# A minibinder for an HK97 gp10 family phage protein

The surface this binder covers is mostly helical. It takes in the target's N-terminal helix, the loop and helix that follow, and a helix near the C-terminus. The target is a Lentilactobacillus phage protein of the HK97 gp10 family, possibly a single domain of it, and the binder has 82 residues and three helices.

Target: MVSMAEQLDDYLAKIKRLVPNRAERTIITKAGADVLQKKLADETKRLHYSNRIATGNDPHLADSVLVSSKNVDGDVDGTATVGWVKKKAVIARWLNDGTVYIVGDHFVEKTREETRSDILKAEYIKWKDLGH

Starting binder: MEEEEEDDEEDEERRRLIREIKRILRQFQRFFADMPFAAKDDPEARKKIAAIFASLEELMNNLDDLSDEQLLKLFDELKAQQ

In silico complex, binder last:
Amino acid sequence: MVSMAEQLDDYLAKIKRLVPNRAERTIITKAGADVLQKKLADETKRLHYSNRIATGNDPHLADSVLVSSKNVDGDVDGTATVGWVKKKAVIARWLNDGTVYIVGDHFVEKTREETRSDILKAEYIKWKDLGH
Amino acid sequence: MEEEEEDDEEDEERRRLIREIKRILRQFQRFFADMPFAAKDDPEARKKIAAIFASLEELMNNLDDLSDEQLLKLFDELKAQQ
Repeated sequence: MVSMAEQLDDYLAKIKRLVPNRAERTIITKAGADVLQKKLADETKRLHYSNRIATGNDPHLADSVLVSSKNVDGDVDGTATVGWVKKKAVIARWLNDGTVYIVGDHFVEKTREETRSDILKAEYIKWKDLGH
Repeated sequence: MEEEEEDDEEDEERRRLIREIKRILRQFQRFFADMPFAAKDDPEARKKIAAIFASLEELMNNLDDLSDEQLLKLFDELKAQQ
């Protein structure tokens, strides 16, 4: 029987082969986030699109869904988020959660839940494509 | 007494290092936590994911077998991958 102390270098090599590194994890999570970004944009357009003429400084909410691989500190940590910049995020929150004048429809969390299986499948496919 | 207190401080630093190593290893496990559901029609992928979980768990359960130098080497390697 070979102890962990005797096989540590072999275990480290095994972890490096099997566990995606930060760059690989970023690629994998971005693949899932891209699926959600498209679905959320489509649902936002279906539910909350107006006929106003959009400008470059004030685009439609549905056309403003973003993917970010950076966390709140600006670091790439192998995660991805889908949402809007601060000003548009407030509007999305009003529509999703509601206000005293708006009955919220919870379209963001409904879209995330409905898309969960497709997100995971995209991540799994990318994980395999990276040679895992 | 003073030697015992110094040994207690070294033991506490070793325990802290082990806790940090385990935190990183559990983070790697969490990355794969839901992936078996996406791979339900792919037995080979499910076996690989199970092997990843088992390998990480075995390492976590055997950290006490490592010297302080080996723990530091492991921590440095894991931080680089984190």

Every structure and binding outcome here is computed rather than measured. Each step makes two mutations in the binder and is compared with the best design so far. Mutations are discarded unless the step improves on that design.

## The first helix, its loop and the tail

How does F31→D + Q82→E fare against the target, compared with the starting design? Binder F31, in helix 1, rests on target R25 and I28, while the backbone of the terminal Q82 hydrogen-bonds to target R22 and R25.

Prediction: It fares worse. D31 finds no lasting partner, and E82 only grazes the two arginines. A small, charged side chain probably cannot replace the ring's nonpolar packing, though either mutation may contribute.

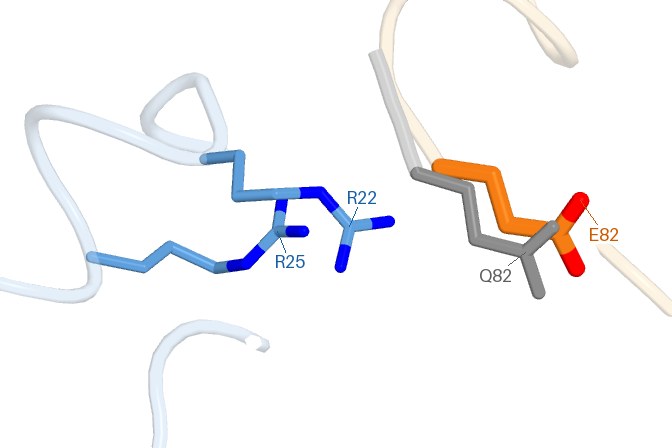
Binder Q82→E beside target R22 and R25, with the old side chain gray, the new one orange and target residues blue. Throughout, dashed lines are the polar contacts of just the one model drawn; the text goes by what most predictions agree on, which may be fewer bonds.

What outcome would you anticipate from D42→P + K73→R? Binder D42, in the loop after helix 1, hydrogen-bonds to target Y124 and pairs with K128. Binder K73, in helix 3, forms a salt bridge with target D9.

Prediction: A decline in binding. R73 keeps its bridge, but P42 loses hold of the target. Proline can supply neither of aspartate's polar interactions, making it the likelier cause.

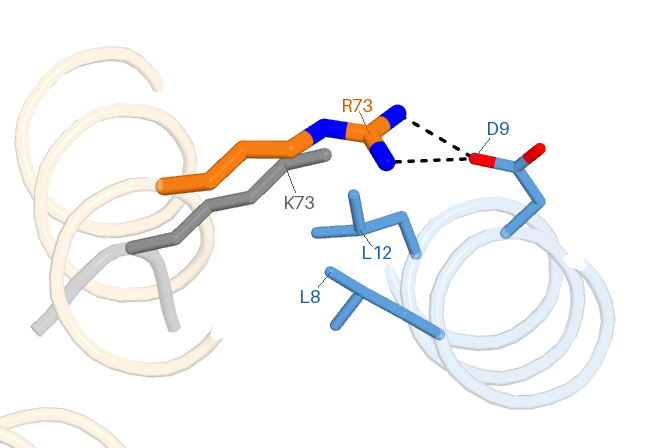
Binder K73→R beside target L8, D9 and L12.

How is binding affected by A39→I + Q81→M? Binder A39, in helix 1, touches target Y124. Binder Q81, ending helix 3, lies against target N21 and hydrogen-bonds to the backbone of V19.

Prediction: It isn't, really. I39 still meets target Y124, and M81 settles against target I15, K16 and V19. The new nonpolar contacts may simply offset the lost side-chain hydrogen bond.

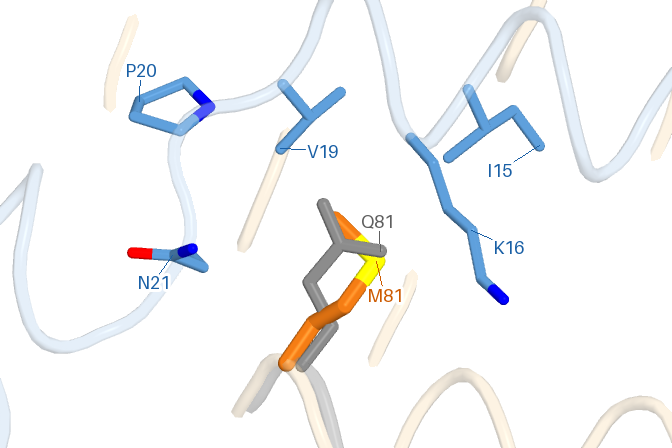
Binder Q81→M beside target I15, K16, V19, P20 and N21.

## Along the target's N-terminal helix

What would you expect F31→Y + L59→N to do to binding strength? Binder F31 lies on target R25 and I28, and L59, in helix 2, touches target M4.

Prediction: Probably weaken it greatly. Y31 shifts to target P20, and N59 to target Y11. Both mutations put polar groups where nonpolar side chains sit, which may be costly if those groups go unpaired.

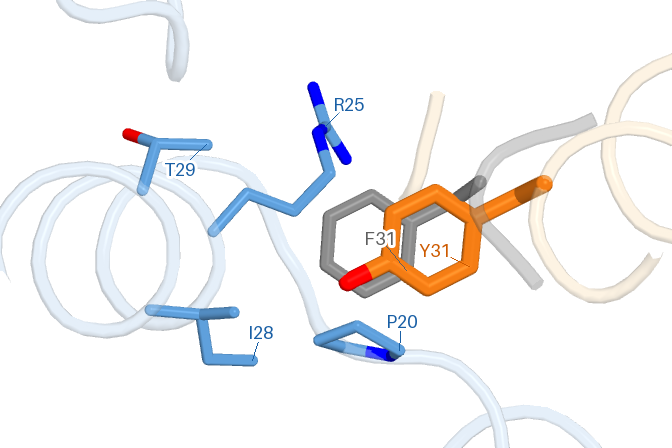
Binder F31→Y beside target P20, R25, I28 and T29.

Does E58→A + E77→W tighten or loosen the modelled complex? Binder E58, in helix 2, leans on and hydrogen-bonds to target Y11. Binder E77, in helix 3, touches target L12 and forms a salt bridge with K16.

Prediction: It loosens the complex considerably. A58 still touches target Y11, and W77 spreads over target L12, I15 and K16, but both polar links are gone. Alanine may cover too little, and tryptophan may crowd its site.

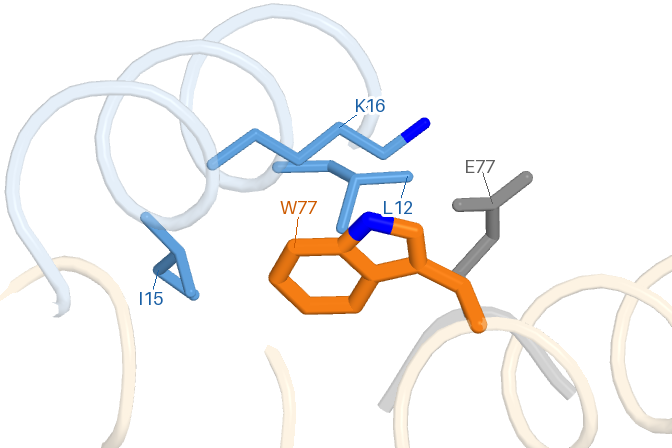
Binder E77→W beside target L12, I15 and K16.

How does L59→Q + D65→F compare with the best design so far? Binder L59 contacts target M4, while D65, at the end of helix 2, only brushes target M4 and A5.

Prediction: It fares worse. Q59 turns to target Y11, and F65 finds no stable contact. This echoes the asparagine result and suggests that position 59 dislikes a polar amide.

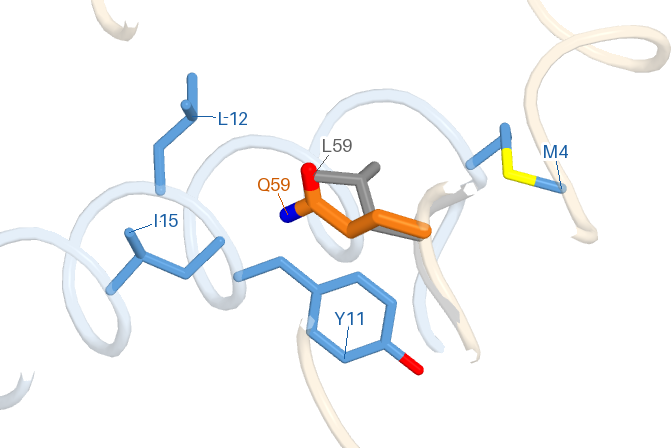
Binder L59→Q beside target M4, Y11, L12 and I15.

If you tried L59→M + E77→Q, what would you anticipate? Binder L59 sits against target M4, and E77 against target L12 and K16.

Prediction: Essentially no change. M59 reaches target Y11, K14 and I15, while Q77 keeps L12 but loses the salt bridge. Flexible, nonpolar methionine seems a fair substitute for leucine, and the bridge appears dispensable in this pairing.

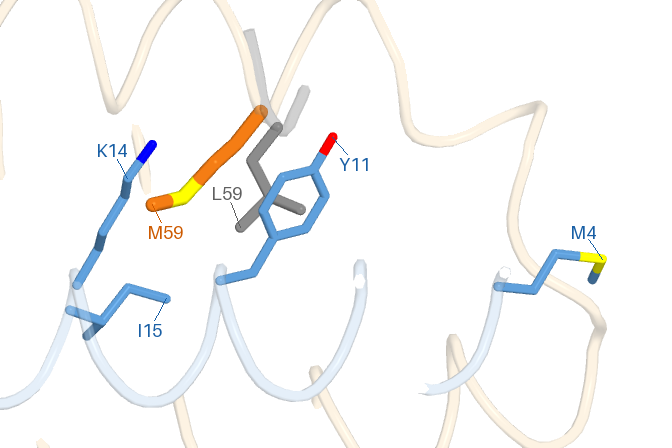
Binder L59→M beside target M4, Y11, K14 and I15.

How does binding respond to A45→P + Q70→F? Binder A45, early in helix 2, touches target W127. Binder Q70, in helix 3, lies on target A5 and L8 and hydrogen-bonds to the A5 backbone.

Prediction: Very negatively. P45 moves to target Y124, and F70 meets target M4, Q7 and L8. Binder M35, A38 and A39 all lose target Y124, so proline may be disturbing the neighbouring helix, although the new ring could share the blame.

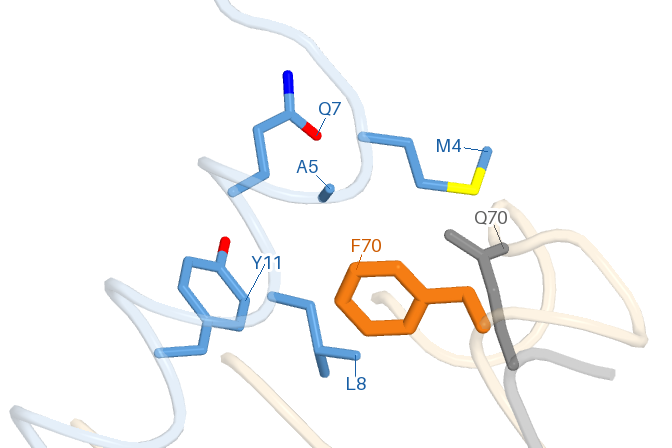
Binder Q70→F beside target M4, A5, Q7, L8 and Y11.

## Around the target's aromatic residues

What, if anything, should M35→F + Q82→D do to binding? Binder M35, in helix 1, lies against target Y124 and W127, and Q82 holds target R22 and R25 through its backbone.

Prediction: Probably nothing. F35 keeps both aromatic neighbours and adds target E123, while D82 gains a salt bridge with target R25. Binder A45 and K48 lose their packing against target W127, which may cancel those gains.

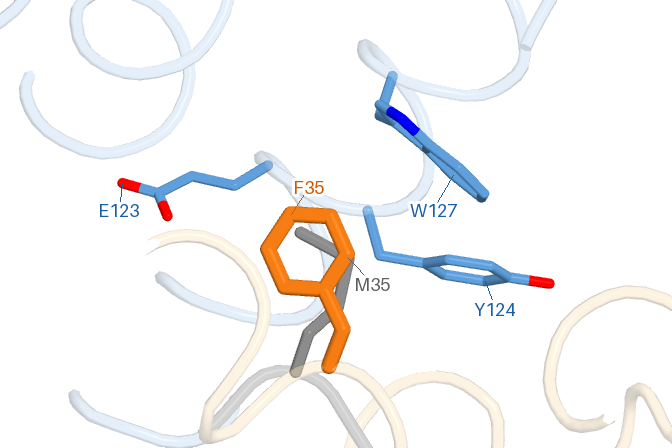
Binder M35→F beside target E123, Y124 and W127.

In the model, does F37→E + E58→I tighten or loosen the complex? Binder F37, in helix 1, has no consistent target partner, and E58 lies on target Y11 with a hydrogen bond to it.

Prediction: It tightens the complex, and both mutations are carried forward as the best design so far. I58 rests on target Y11 without the hydrogen bond, suggesting that nonpolar cover suits this ring. E37 makes no lasting contact, but may help by replacing an idle hydrophobic group. Their shares cannot be separated.

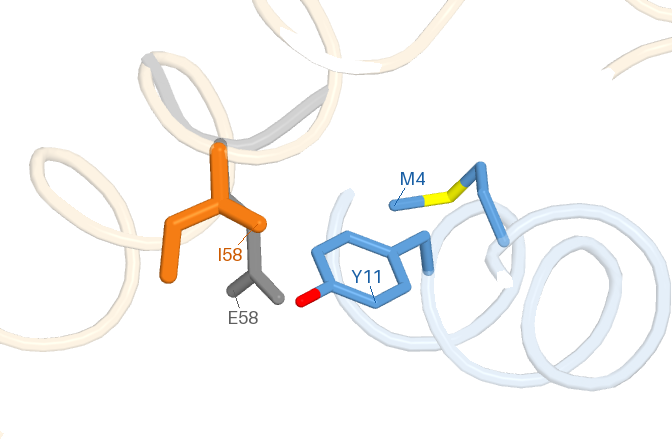
Binder E58→I beside target M4 and Y11.

How does F28→H + L59→F fare against this updated design? Binder F28, in helix 1, covers target I15 and V19, and L59 now touches target M4 and Y11.

Prediction: It fares far worse. H28 keeps only target V19. F59 reaches target M4, Q7, L8 and Y11, but binder L56 loses target I15 and binder I58 loses Y11. The rigid ring may displace its neighbours, while histidine is probably too polar for its patch.

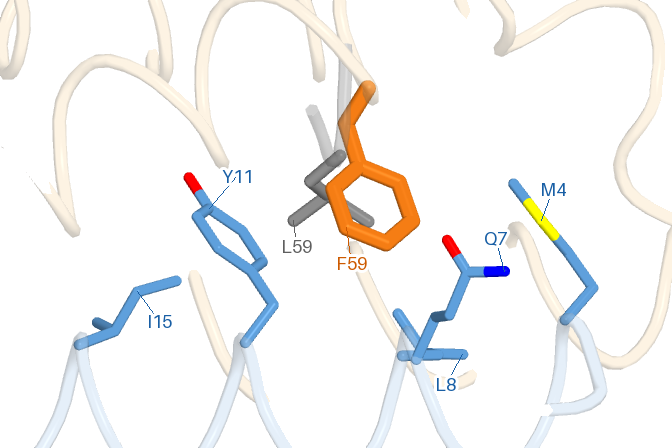
Binder L59→F beside target M4, Q7, L8, Y11 and I15.

What outcome would you anticipate for A39→V + S55→E? Binder A39 meets target Y124, while S55, in helix 2, touches target Y11 and hydrogen-bonds to K14.

Prediction: A decline. V39 stays on target Y124, and E55 adds hydrogen bonds to target Y11 and a salt bridge with K14. These contacts do not explain the result, though partly burying a charge can cost more than its new bonds repay.

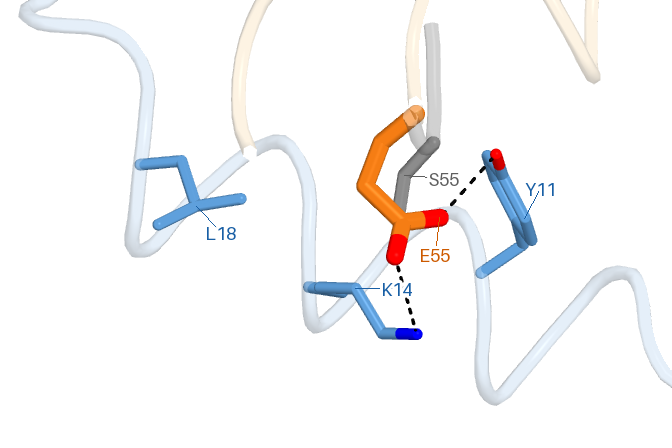
Binder S55→E beside target Y11, K14 and L18.

How is binding affected by A39→I + Q70→H? Binder A39 borders target Y124, and Q70 lies on target A5 and L8, hydrogen-bonded to the A5 backbone.

Prediction: Hardly at all. I39 keeps target Y124, and H70 keeps only target L8. Isoleucine at 39 again appears tolerated, and the hydrogen bond from position 70 seems unnecessary here.

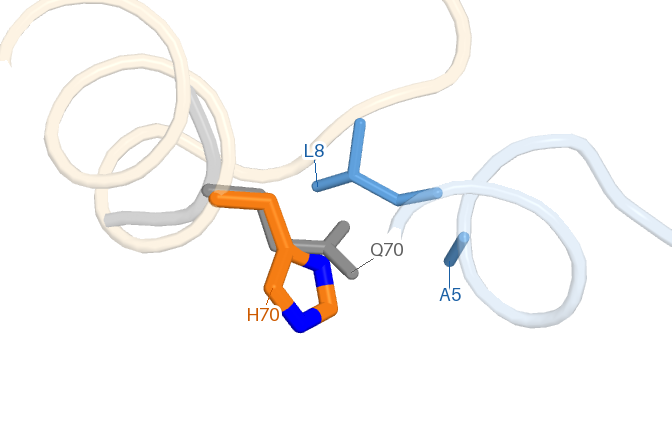
Binder Q70→H beside target A5 and L8.

## Target I15 and the flanking contacts

What would you expect L56→F + E77→W to do to binding strength? Binder L56, in helix 2, rests on target I15, and E77 touches target L12 while pairing with K16.

Prediction: Probably weaken it sharply. F56 meets target I15 and V19, and W77 meets L12, I15 and K16, while binder F28 loses both I15 and V19. The added rings may crowd the same patch. Both W77 variants do badly, though neither isolates it.

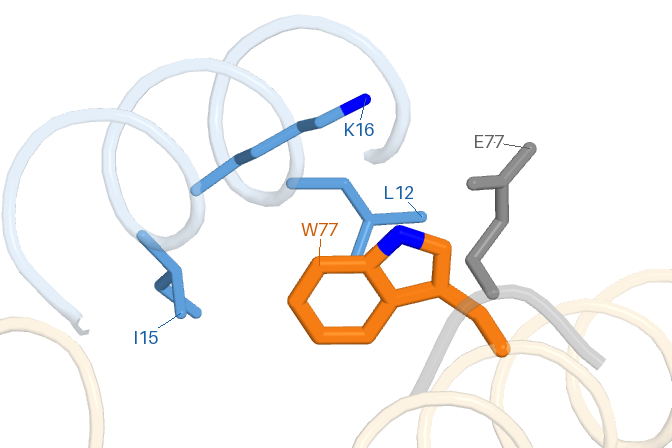
Binder E77→W beside target L12, I15 and K16.

Does Q27→S + I52→D tighten or loosen the computed complex? Binder Q27, in helix 1, scarcely reaches target R25, whereas I52, in helix 2, nestles among target K14, I15, L18 and V19.

Prediction: It loosens the complex greatly. S27 has no regular contact. D52 pairs with target R17 but retains only L18 of the old neighbours. A charge in this largely hydrophobic site is the likely cause.

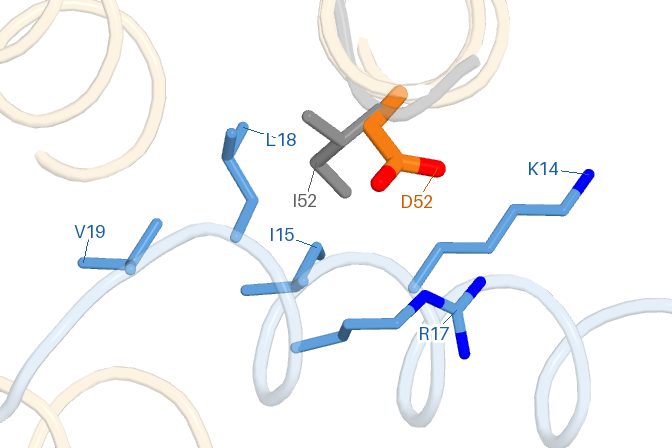
Binder I52→D beside target K14, I15, R17, L18 and V19.

How does D42→F + L66→F fare against the best design so far? Binder D42 bonds to target Y124 and K128, and L66, in the loop before helix 3, touches target M4, A5 and L8.

Prediction: It fares worse. F42 meets target K121 instead, and F66 keeps target M4 and L8 but loses A5. As with proline, the loss of aspartate's hydrogen bond and salt bridge is a plausible reason.

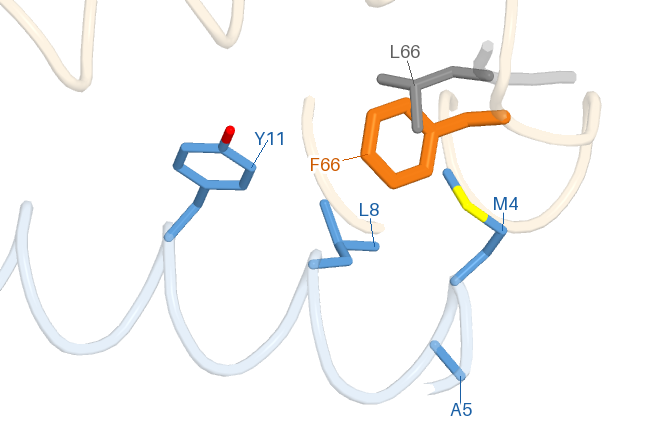
Binder L66→F beside target M4, A5, L8 and Y11.

If you tried I58→F + Q81→L, what would you anticipate? Binder I58 lies on target Y11. Binder Q81 now touches target I15 and N21 and hydrogen-bonds to the backbone of I15 and V19.

Prediction: An improvement, so both mutations are kept. F58 extends across target M4, Q7 and Y11. L81 stays against target I15 and N21, with its backbone hydrogen-bonded to R22 and R25. Broader nonpolar cover probably helps, although neither mutation is tested alone.

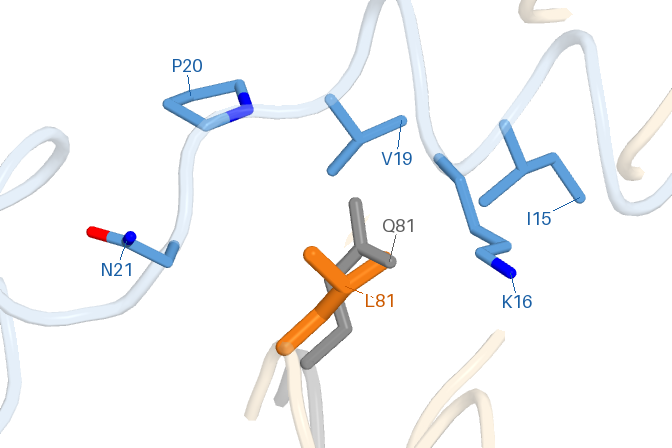
Binder Q81→L beside target I15, K16, V19, P20 and N21.

## What this target wants from a binder

The best design overall carries F37→E + E58→F + Q81→L relative to the start. It is predicted to bind better, with a confidently modelled interface in which binder E37 and D34 both form salt bridges with target R116.

Final binder: MEEEEEDDEEDEERRRLIREIKRILRQFQRFFADMPEAAKDDPEARKKIAAIFASLEFLMNNLDDLSDEQLLKLFDELKALQ

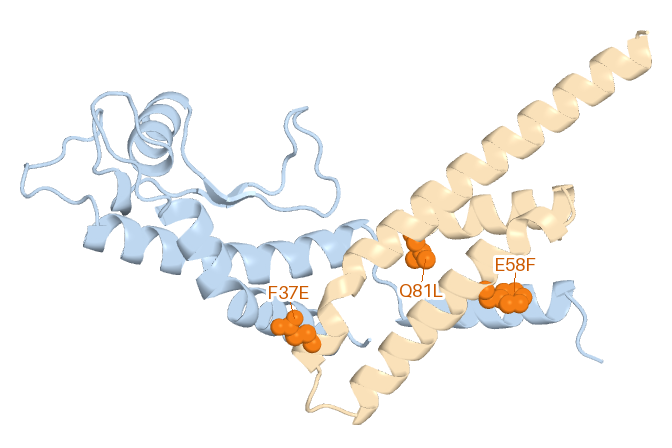
The final complex, with the target pale blue, the binder pale orange and the side chains that differ from the start as orange spheres.

The predictions favor hydrophobic cover along the target's N-terminal helix and the residues just beyond it. That means phenylalanines at binder positions 28, 31 and 32, aliphatic side chains at 52, 56 and 66, and leucine or methionine at 59. They also favor a sizeable nonpolar residue at 58, over target Y11, and leucine at 81, beside target I15.

Against target Y124 and W127, the models accept methionine or phenylalanine at binder position 35 and favor keeping D42, which also pairs with target K128. Binder positions 39, 70 and 82 allow some variation.

The predictions argue against polar replacements at binder positions 28, 31, 52 and 59, glutamate at 55, proline at 42 or 45, and bulky rings at 56, 59, 70 or 77. Because the mutations come in pairs, each of these preferences is an inference. An extra contact or salt bridge does not by itself improve predicted binding, especially when existing packing is lost.